# Point mutations in a nanobody designed against RsfS

A tryptophan on a strand of the bacterial ribosomal silencing factor RsfS lay within the site covered by a 126-residue nanobody. It belonged to a hydrophobic surface bordered by a glutamate, an aspartate and an asparagine. All structures and binding outcomes described here were computational estimates, and none was measured.

Target sequence: MEKKVKMIVDAILEKKGLNTVVIDLTEISPFTDYFIITTGISSVQTNAIKENIYRKLKKTYKNVNIEGENAGVWILMDYGDVVVHIFQQEERERYSLESLWADGKVTYIGDEDVS

Starting nanobody: QVQLQESGGGLVQAGGSLRLSCAASGRTFDLLSMGWYRQAPGKEREFVATISFLGSTKYADSVKGRFTISRDNAKNTVYLQMNSLKPEDTAVYYCAASRHFITASRLGGEEYWDYWGQGTQVTVSS

A model of the two together, with the target as the first chain:
Amino acid sequence: MEKKVKMIVDAILEKKGLNTVVIDLTEISPFTDYFIITTGISSVQTNAIKENIYRKLKKTYKNVNIEGENAGVWILMDYGDVVVHIFQQEERERYSLESLWADGKVTYIGDEDVS
Amino acid sequence: QVQLQESGGGLVQAGGSLRLSCAASGRTFDLLSMGWYRQAPGKEREFVATISFLGSTKYADSVKGRFTISRDNAKNTVYLQMNSLKPEDTAVYYCAASRHFITASRLGGEEYWDYWGQGTQVTVSS
Repeated sequence: MEKKVKMIVDAILEKKGLNTVVIDLTEISPFTDYFIITTGISSVQTNAIKENIYRKLKKTYKNVNIEGENAGVWILMDYGDVVVHIFQQEERERYSLESLWADGKVTYIGDEDVS
Repeated sequence: QVQLQESGGGLVQAGGSLRLSCAASGRTFDLLSMGWYRQAPGKEREFVATISFLGSTKYADSVKGRFTISRDNAKNTVYLQMNSLKPEDTAVYYCAASRHFITASRLGGEEYWDYWGQGTQVTVSS
């Protein structure tokens, strides 16, 4: 699990995903162990992030279900035990998933150390 | 908490059409995946259709092409349009909602649904 989450986070950062958050749900959810939430500035970038995650994981983790690619405003990558949420900023602020799942263990992975 | 209320059930002739509605109250409807299940007397409850919070749909093979699930987030309502009805479609139809962010392809299992309505009877006569 730690390796899978790290691979996903690295793929996100490689495509300059912003405000990346990992929510550990292992103590509160029977269906999903982690949410990974990140932001792209456009549908082109959200899809680039999605494609990079898919490409990096497909040799090891082949079972994924993807929704929201066409609009590119909120893309969901459902690996079962890990669910990746790739938002544009406005949609992310509208729903504030971190707040809805605040009972989980939240880890912030920012992009501030690249400046 | 989410509360679900089905409506639109009734008696209809074979070949006819019926539209079920499920109004949701409580938490933000936009984040809920919605589904329809049905149970005939003496049978296990079975999956009919689901629509994810992102709008993707999935149907049981037995209803594909005849039933359409849709949602209106402004009205906090999910619909099941049932066309070309058969006596075999006679059942109590239940609305269900899930707050788990799972794709439509996985939502066929009953374990994913957190909230259930009371059901509405659909009877299709020959």

Residues were numbered sequentially along each chain, not by an antibody scheme. Initially, binder Leu31 in CDR1 and Phe53 and Leu54 in CDR2 gathered around target Trp74, while CDR3 reached target Phe31, Phe35, Asn65 and Asp78. Each mutation was made on the best design so far.

## p.Leu54Glu

Following p.Leu54Glu, the target was predicted to be bound far more weakly than by the starting design. Binder Leu54 had rested against target Glu67, Trp74 and Leu76, and the mutant could not be placed reliably. A carboxylate probably suited neither the hydrophobic pair nor the like charge of Glu67. Leucine was kept.

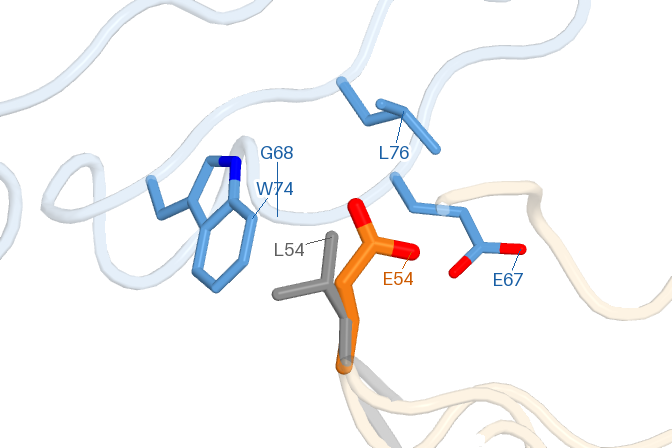
The p.Leu54Glu mutant laid onto the earlier pose, with the old side chain gray, the new one orange, and target Glu67, Trp74 and Leu76 blue. In every panel, a dashed line is a polar contact in that particular model; only those that persist from model to model count as bonds in the text.

## p.His100Phe

The computed effect of p.His100Phe was reduced target engagement. In CDR3, histidine had touched target Phe31, whereas phenylalanine also reached Ser29 and Trp101. Binder Arg99 and Ile102 gained packing on target Trp101 and Phe31, respectively, but binder Ser56 stopped packing against target Glu67. The added contacts brought no net benefit, for reasons that remained unclear, and histidine stayed.

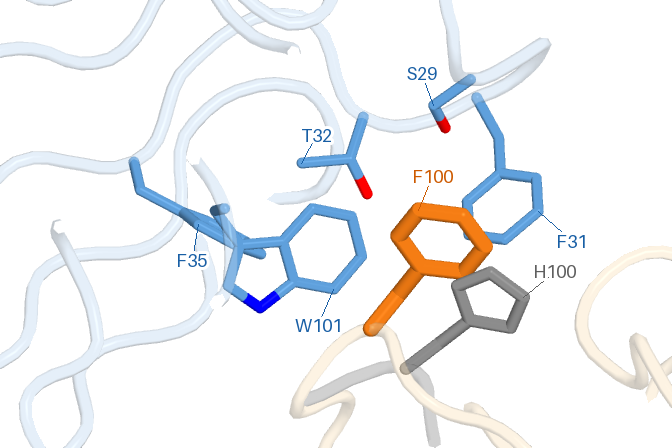
p.His100Phe beside target Ser29, Phe31 and Trp101.

## p.Ile102Trp

What p.Ile102Trp did was sharply reduce predicted binding. Binder Ile102, in CDR3, had only grazed target Phe31, Leu76 and Asp78, yet the mutant yielded no dependable complex. Light contact apparently did not mean there was room for an indole ring, and the mutation was dropped.

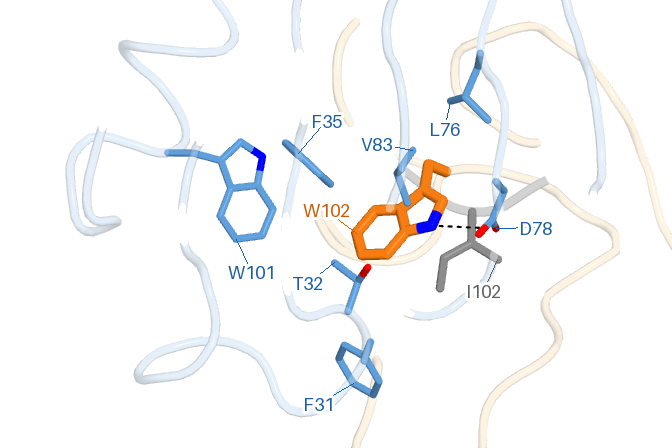
p.Ile102Trp among target Phe31, Leu76, Asp78 and Val83.

## p.Phe101Tyr

In the models, p.Phe101Tyr appeared to impair binding severely. This CDR3 phenylalanine had nestled against target Phe35, His85 and Leu97, while tyrosine left the binding mode unresolved. Its added hydroxyl may have been too bulky or too costly to bury in this largely nonpolar patch. Tyrosine was not adopted.

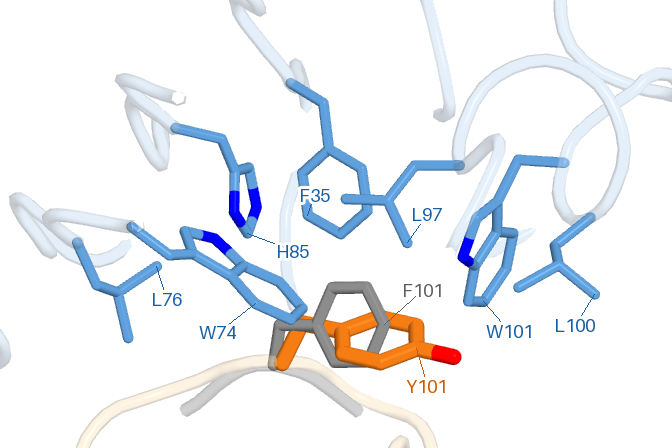
p.Phe101Tyr with target Phe35, His85 and Leu97.

## p.Thr103Tyr

Modeling suggested that, upon p.Thr103Tyr, the binder lost much of its affinity. In CDR3, Thr103 had contacted target Asn65, Glu67 and Asp78, forming both side-chain and backbone hydrogen bonds with Asp78. No reliable arrangement emerged for the mutant, plausibly because a large ring could not fit where a short hydroxyl side chain had. The mutation was discarded.

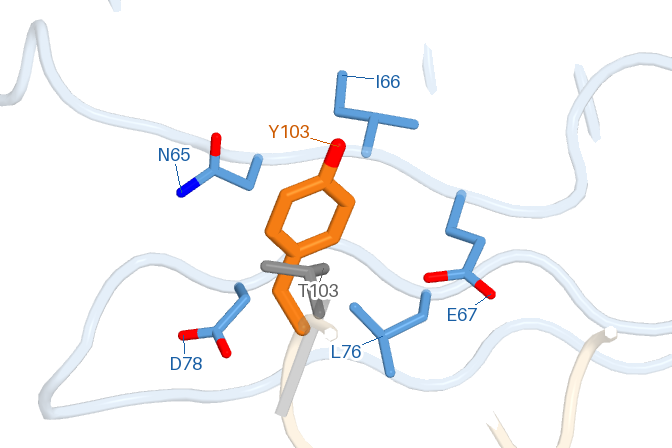
p.Thr103Tyr near target Asn65, Glu67 and Asp78.

## p.Ser105Gly

Following p.Ser105Gly, the target was expected to be bound less well. Binder Ser105 had hydrogen-bonded to target Asn65, whereas glycine made no lasting contact. Loss of that bond, perhaps with a more flexible CDR3, could account for the decline. The starting sequence remained the best design so far.

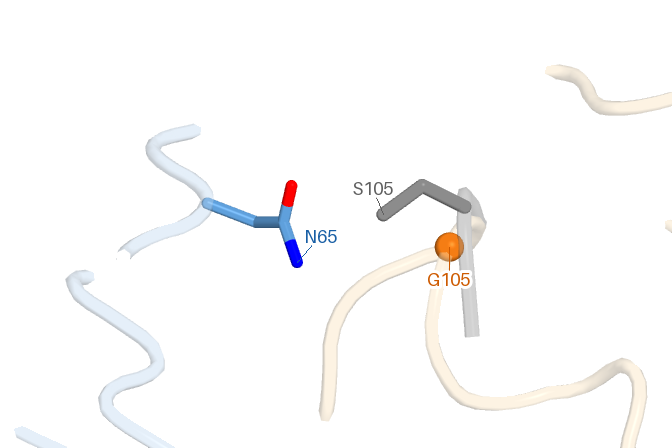
p.Ser105Gly opposite target Asn65.

## p.Thr103Ser

The effect of p.Thr103Ser was an improvement in predicted engagement. Serine preserved the hydrogen bonds to target Asp78 and the packing on Asn65 and Asp78, but no longer leaned on Glu67. Binder Arg106 gained hydrogen bonds to the backbone of target Phe31 and Gly80 and settled against Gly80, while binder Phe101 lost its packing on target His85. Removing the methyl group may have let CDR3 seat more comfortably while keeping its hydroxyl anchor. The mutation was carried forward.

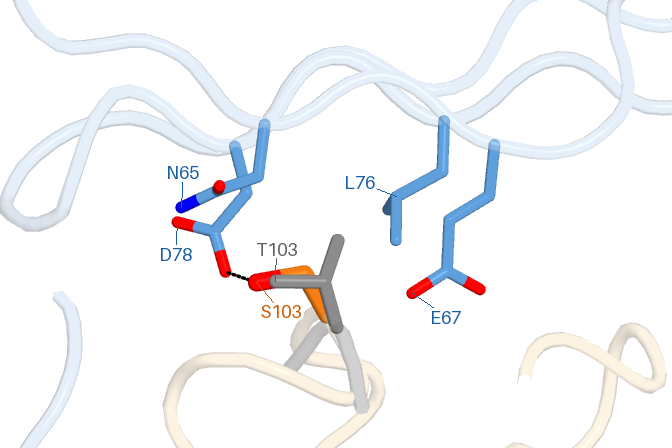
p.Thr103Ser with target Asn65, Glu67, Leu76 and Asp78.

## p.Ser105Gln

What p.Ser105Gln did was strengthen modeled binding. Glutamine lay against target Asn65 instead of hydrogen-bonding to it, and binder Ser103 took up a hydrogen bond to that residue. Together with the glycine result, this suggested that position 105 benefited from a side chain able to engage Asn65, even if a neighbor supplied the polar bond. Gln105 joined Ser103 in the best design so far.

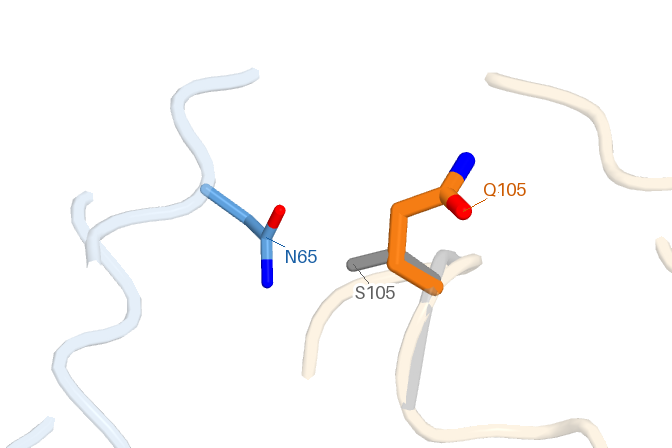
p.Ser105Gln beside target Asn65.

## p.Ala104Pro

p.Ala104Pro appeared to weaken predicted binding greatly. Binder Ala104, in CDR3, had formed a backbone hydrogen bond with target Glu67, whereas proline, which has no amide hydrogen, merely rested against it. Binder Ser103 also lost side-chain hydrogen bonds to target Asn65 and Asp78, and binder Leu54 parted from target Leu76. Proline probably both removed a donor and distorted the loop, so alanine stayed.

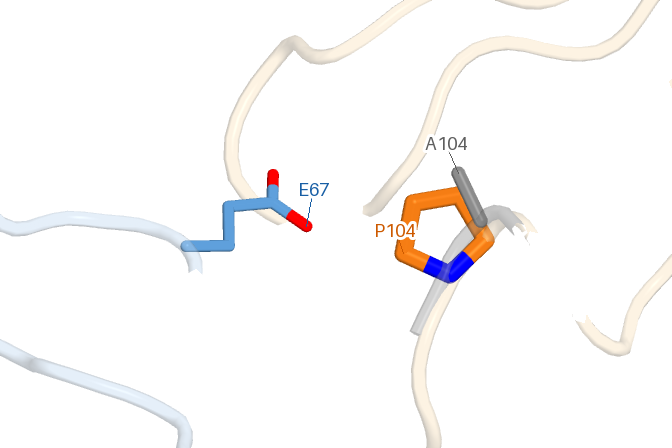
p.Ala104Pro next to target Glu67.

## p.Lys58Asn

Modeling indicated that the binder lost affinity upon p.Lys58Asn. Neither residue at this CDR2 position touched the target consistently, but packing was lost between binder Leu54 and target Leu76 and between binder Phe101 and target Phe35. An indirect effect on loop placement was possible, although direct contacts offered no explanation. Lysine was retained.

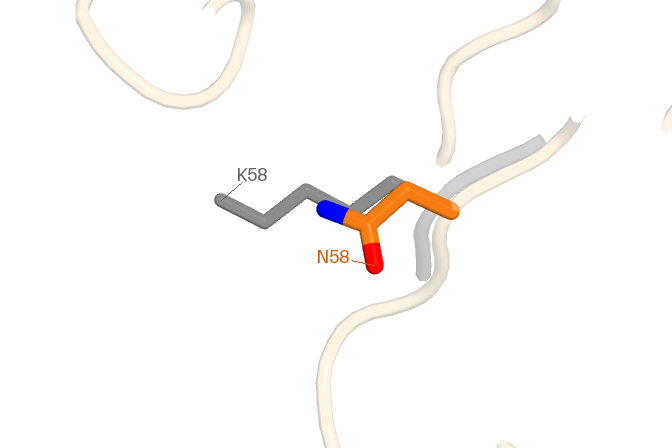
p.Lys58Asn, with no target residue near enough to be drawn.

## p.Phe101Leu

Following p.Phe101Leu, the target was predicted to be bound more tightly. In the best design so far, binder Phe101 had contacted target Phe35, Trp74, Leu97 and Trp101. Leucine kept Phe35 and Leu97, gave up the tryptophans and reached target His85. Considering the tyrosine result as well, the patch seemed to prefer a compact, nonpolar side chain and did not need an aromatic one. Leu101 was carried forward.

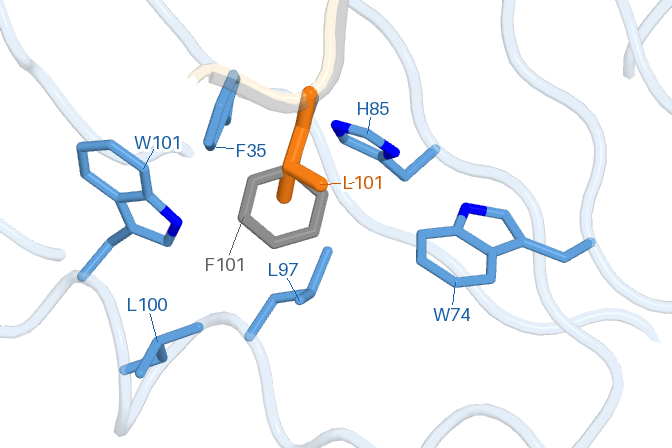
p.Phe101Leu among target Phe35, Trp74, His85, Leu97 and Trp101.

## p.Ile102Arg

The computed effect of p.Ile102Arg was weaker engagement. Isoleucine had brushed target Thr32, Leu76 and Asp78. Arginine formed a salt bridge with Asp78, hydrogen-bonded to the backbone of target Phe31 and Gly80, and lay against Gly80 and Val83. However, binder Arg106 lost those same backbone bonds and turned to target Asn63, while binder Ser103 lost its bond to target Asn65 and gained packing on Glu67. The new arginine seemingly displaced an existing network by competing for its partners. Isoleucine was kept.

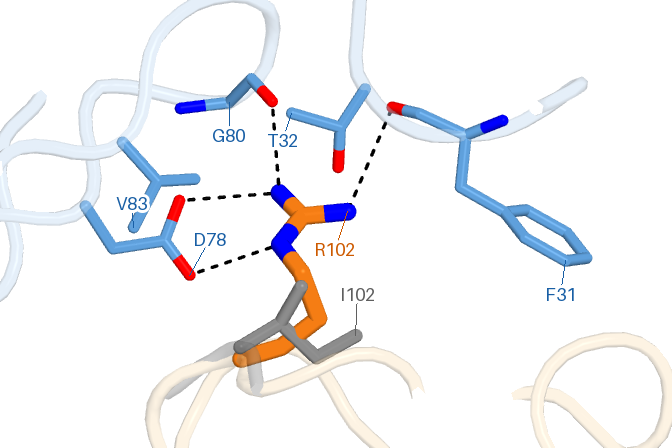
p.Ile102Arg with target Phe31, Asp78, Gly80 and Val83.

## p.Arg99Leu

In essence, p.Arg99Leu left predicted binding as it was. Both side chains at this CDR3 position only skimmed target Trp101, so neither the charge nor its hydrophobic replacement seemed to contribute much. Arginine remained.

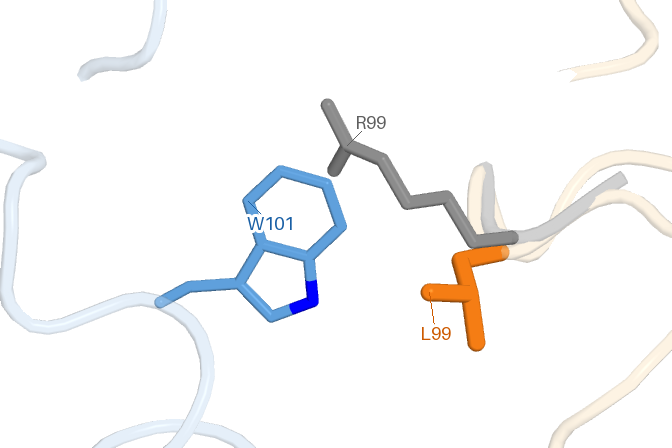
p.Arg99Leu near target Trp101.

## p.Glu111Asp

p.Glu111Asp appeared to have little effect on modeled binding. In CDR3, glutamate had lain against target Phe31, which the shorter aspartate scarcely reached. That contact was probably dispensable, perhaps because binder His100 and Tyr112 also covered the ring. The mutation was not adopted.

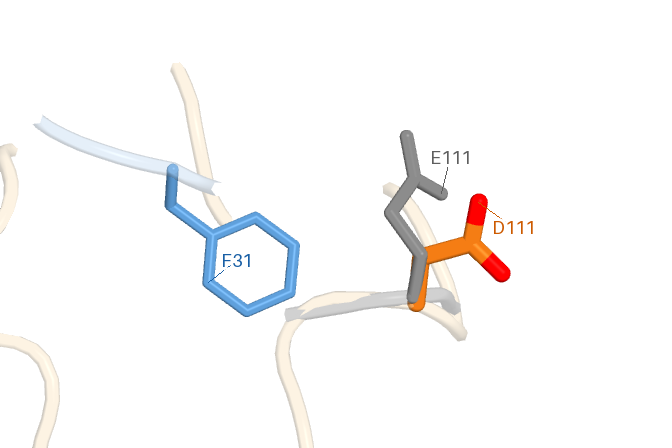
p.Glu111Asp beside target Phe31.

## p.Leu101Met

Modeling suggested that, upon p.Leu101Met, the binder retained about the same affinity. Methionine kept leucine's contacts with target His85 and Leu97 and exchanged Phe35 for target Trp74 and Trp101. A flexible nonpolar chain apparently filled the patch differently but comparably well. Leucine stayed in place.

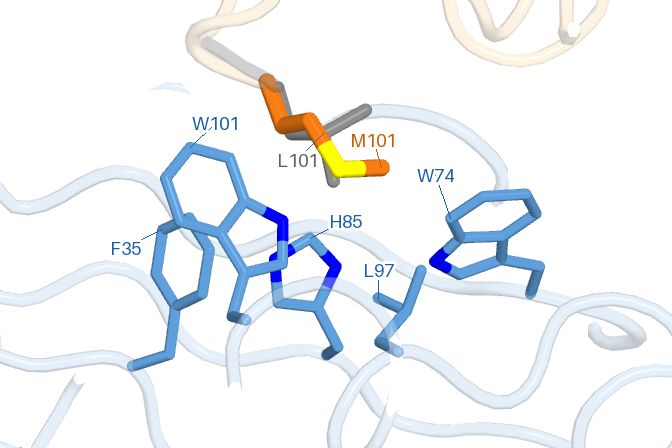
p.Leu101Met among target Phe35, Trp74, His85, Leu97 and Trp101.

## p.Ser103Thr

Following the reversion p.Ser103Thr, the target was expected to be bound more weakly. Threonine maintained the hydrogen bonds to target Asp78 and added packing on Glu67 and Leu76, but lost the bond to Asn65. Serine was thus preferred in both sequence backgrounds, consistent with the methyl group crowding this spot, and it was retained.

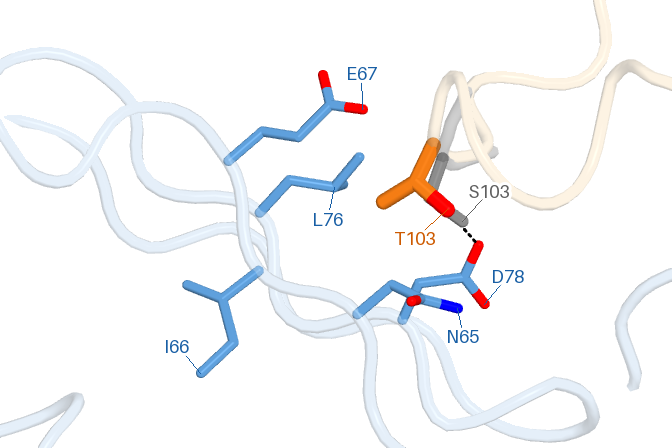
p.Ser103Thr with target Asn65, Glu67, Leu76 and Asp78.

## p.Thr103Ser + p.Ser105Gln + p.Phe101Leu

The best design overall carried p.Thr103Ser + p.Ser105Gln + p.Phe101Leu, all in CDR3. It was predicted to bind far better than the starting nanobody, and its interface was modeled with confidence.

Final nanobody: QVQLQESGGGLVQAGGSLRLSCAASGRTFDLLSMGWYRQAPGKEREFVATISFLGSTKYADSVKGRFTISRDNAKNTVYLQMNSLKPEDTAVYYCAASRHLISAQRLGGEEYWDYWGQGTQVTVSS

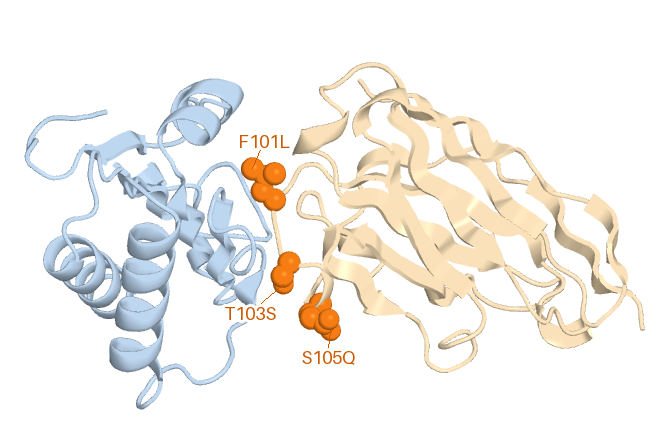
The whole final complex, with the target pale blue, the binder pale orange and the side chains that differ from the start as orange spheres.

The predictions favored nonpolar side chains over the hydrophobic part of RsfS. Binder Leu31, Phe53 and Leu54 covered target Trp74, and leucine or methionine at binder position 101 best suited the patch around target His85 and Leu97. Along the polar border, they favored a small hydroxyl side chain at binder position 103 for target Asp78 and Asn65, a free backbone amide at 104 for target Glu67, and glutamine at 105 against Asn65. Binder Ser52 and Ser56 also bonded to target Glu67, Arg106 paired with target Asp78, and Asp30 paired with target Arg94, although none of these binder residues was varied.

The models disfavored an acid at binder position 54, phenylalanine at 100, tyrosine at 101 or 103, tryptophan or arginine at 102, proline at 104, glycine at 105 and, away from the contact surface, asparagine at 58. Positions 99 and 111 each tolerated the one substitution tried. Overall, the predictions favored compact CDR3 side chains at 101 to 104 that preserved the loop's hydrogen bonds over larger ones that simply touched more of the target.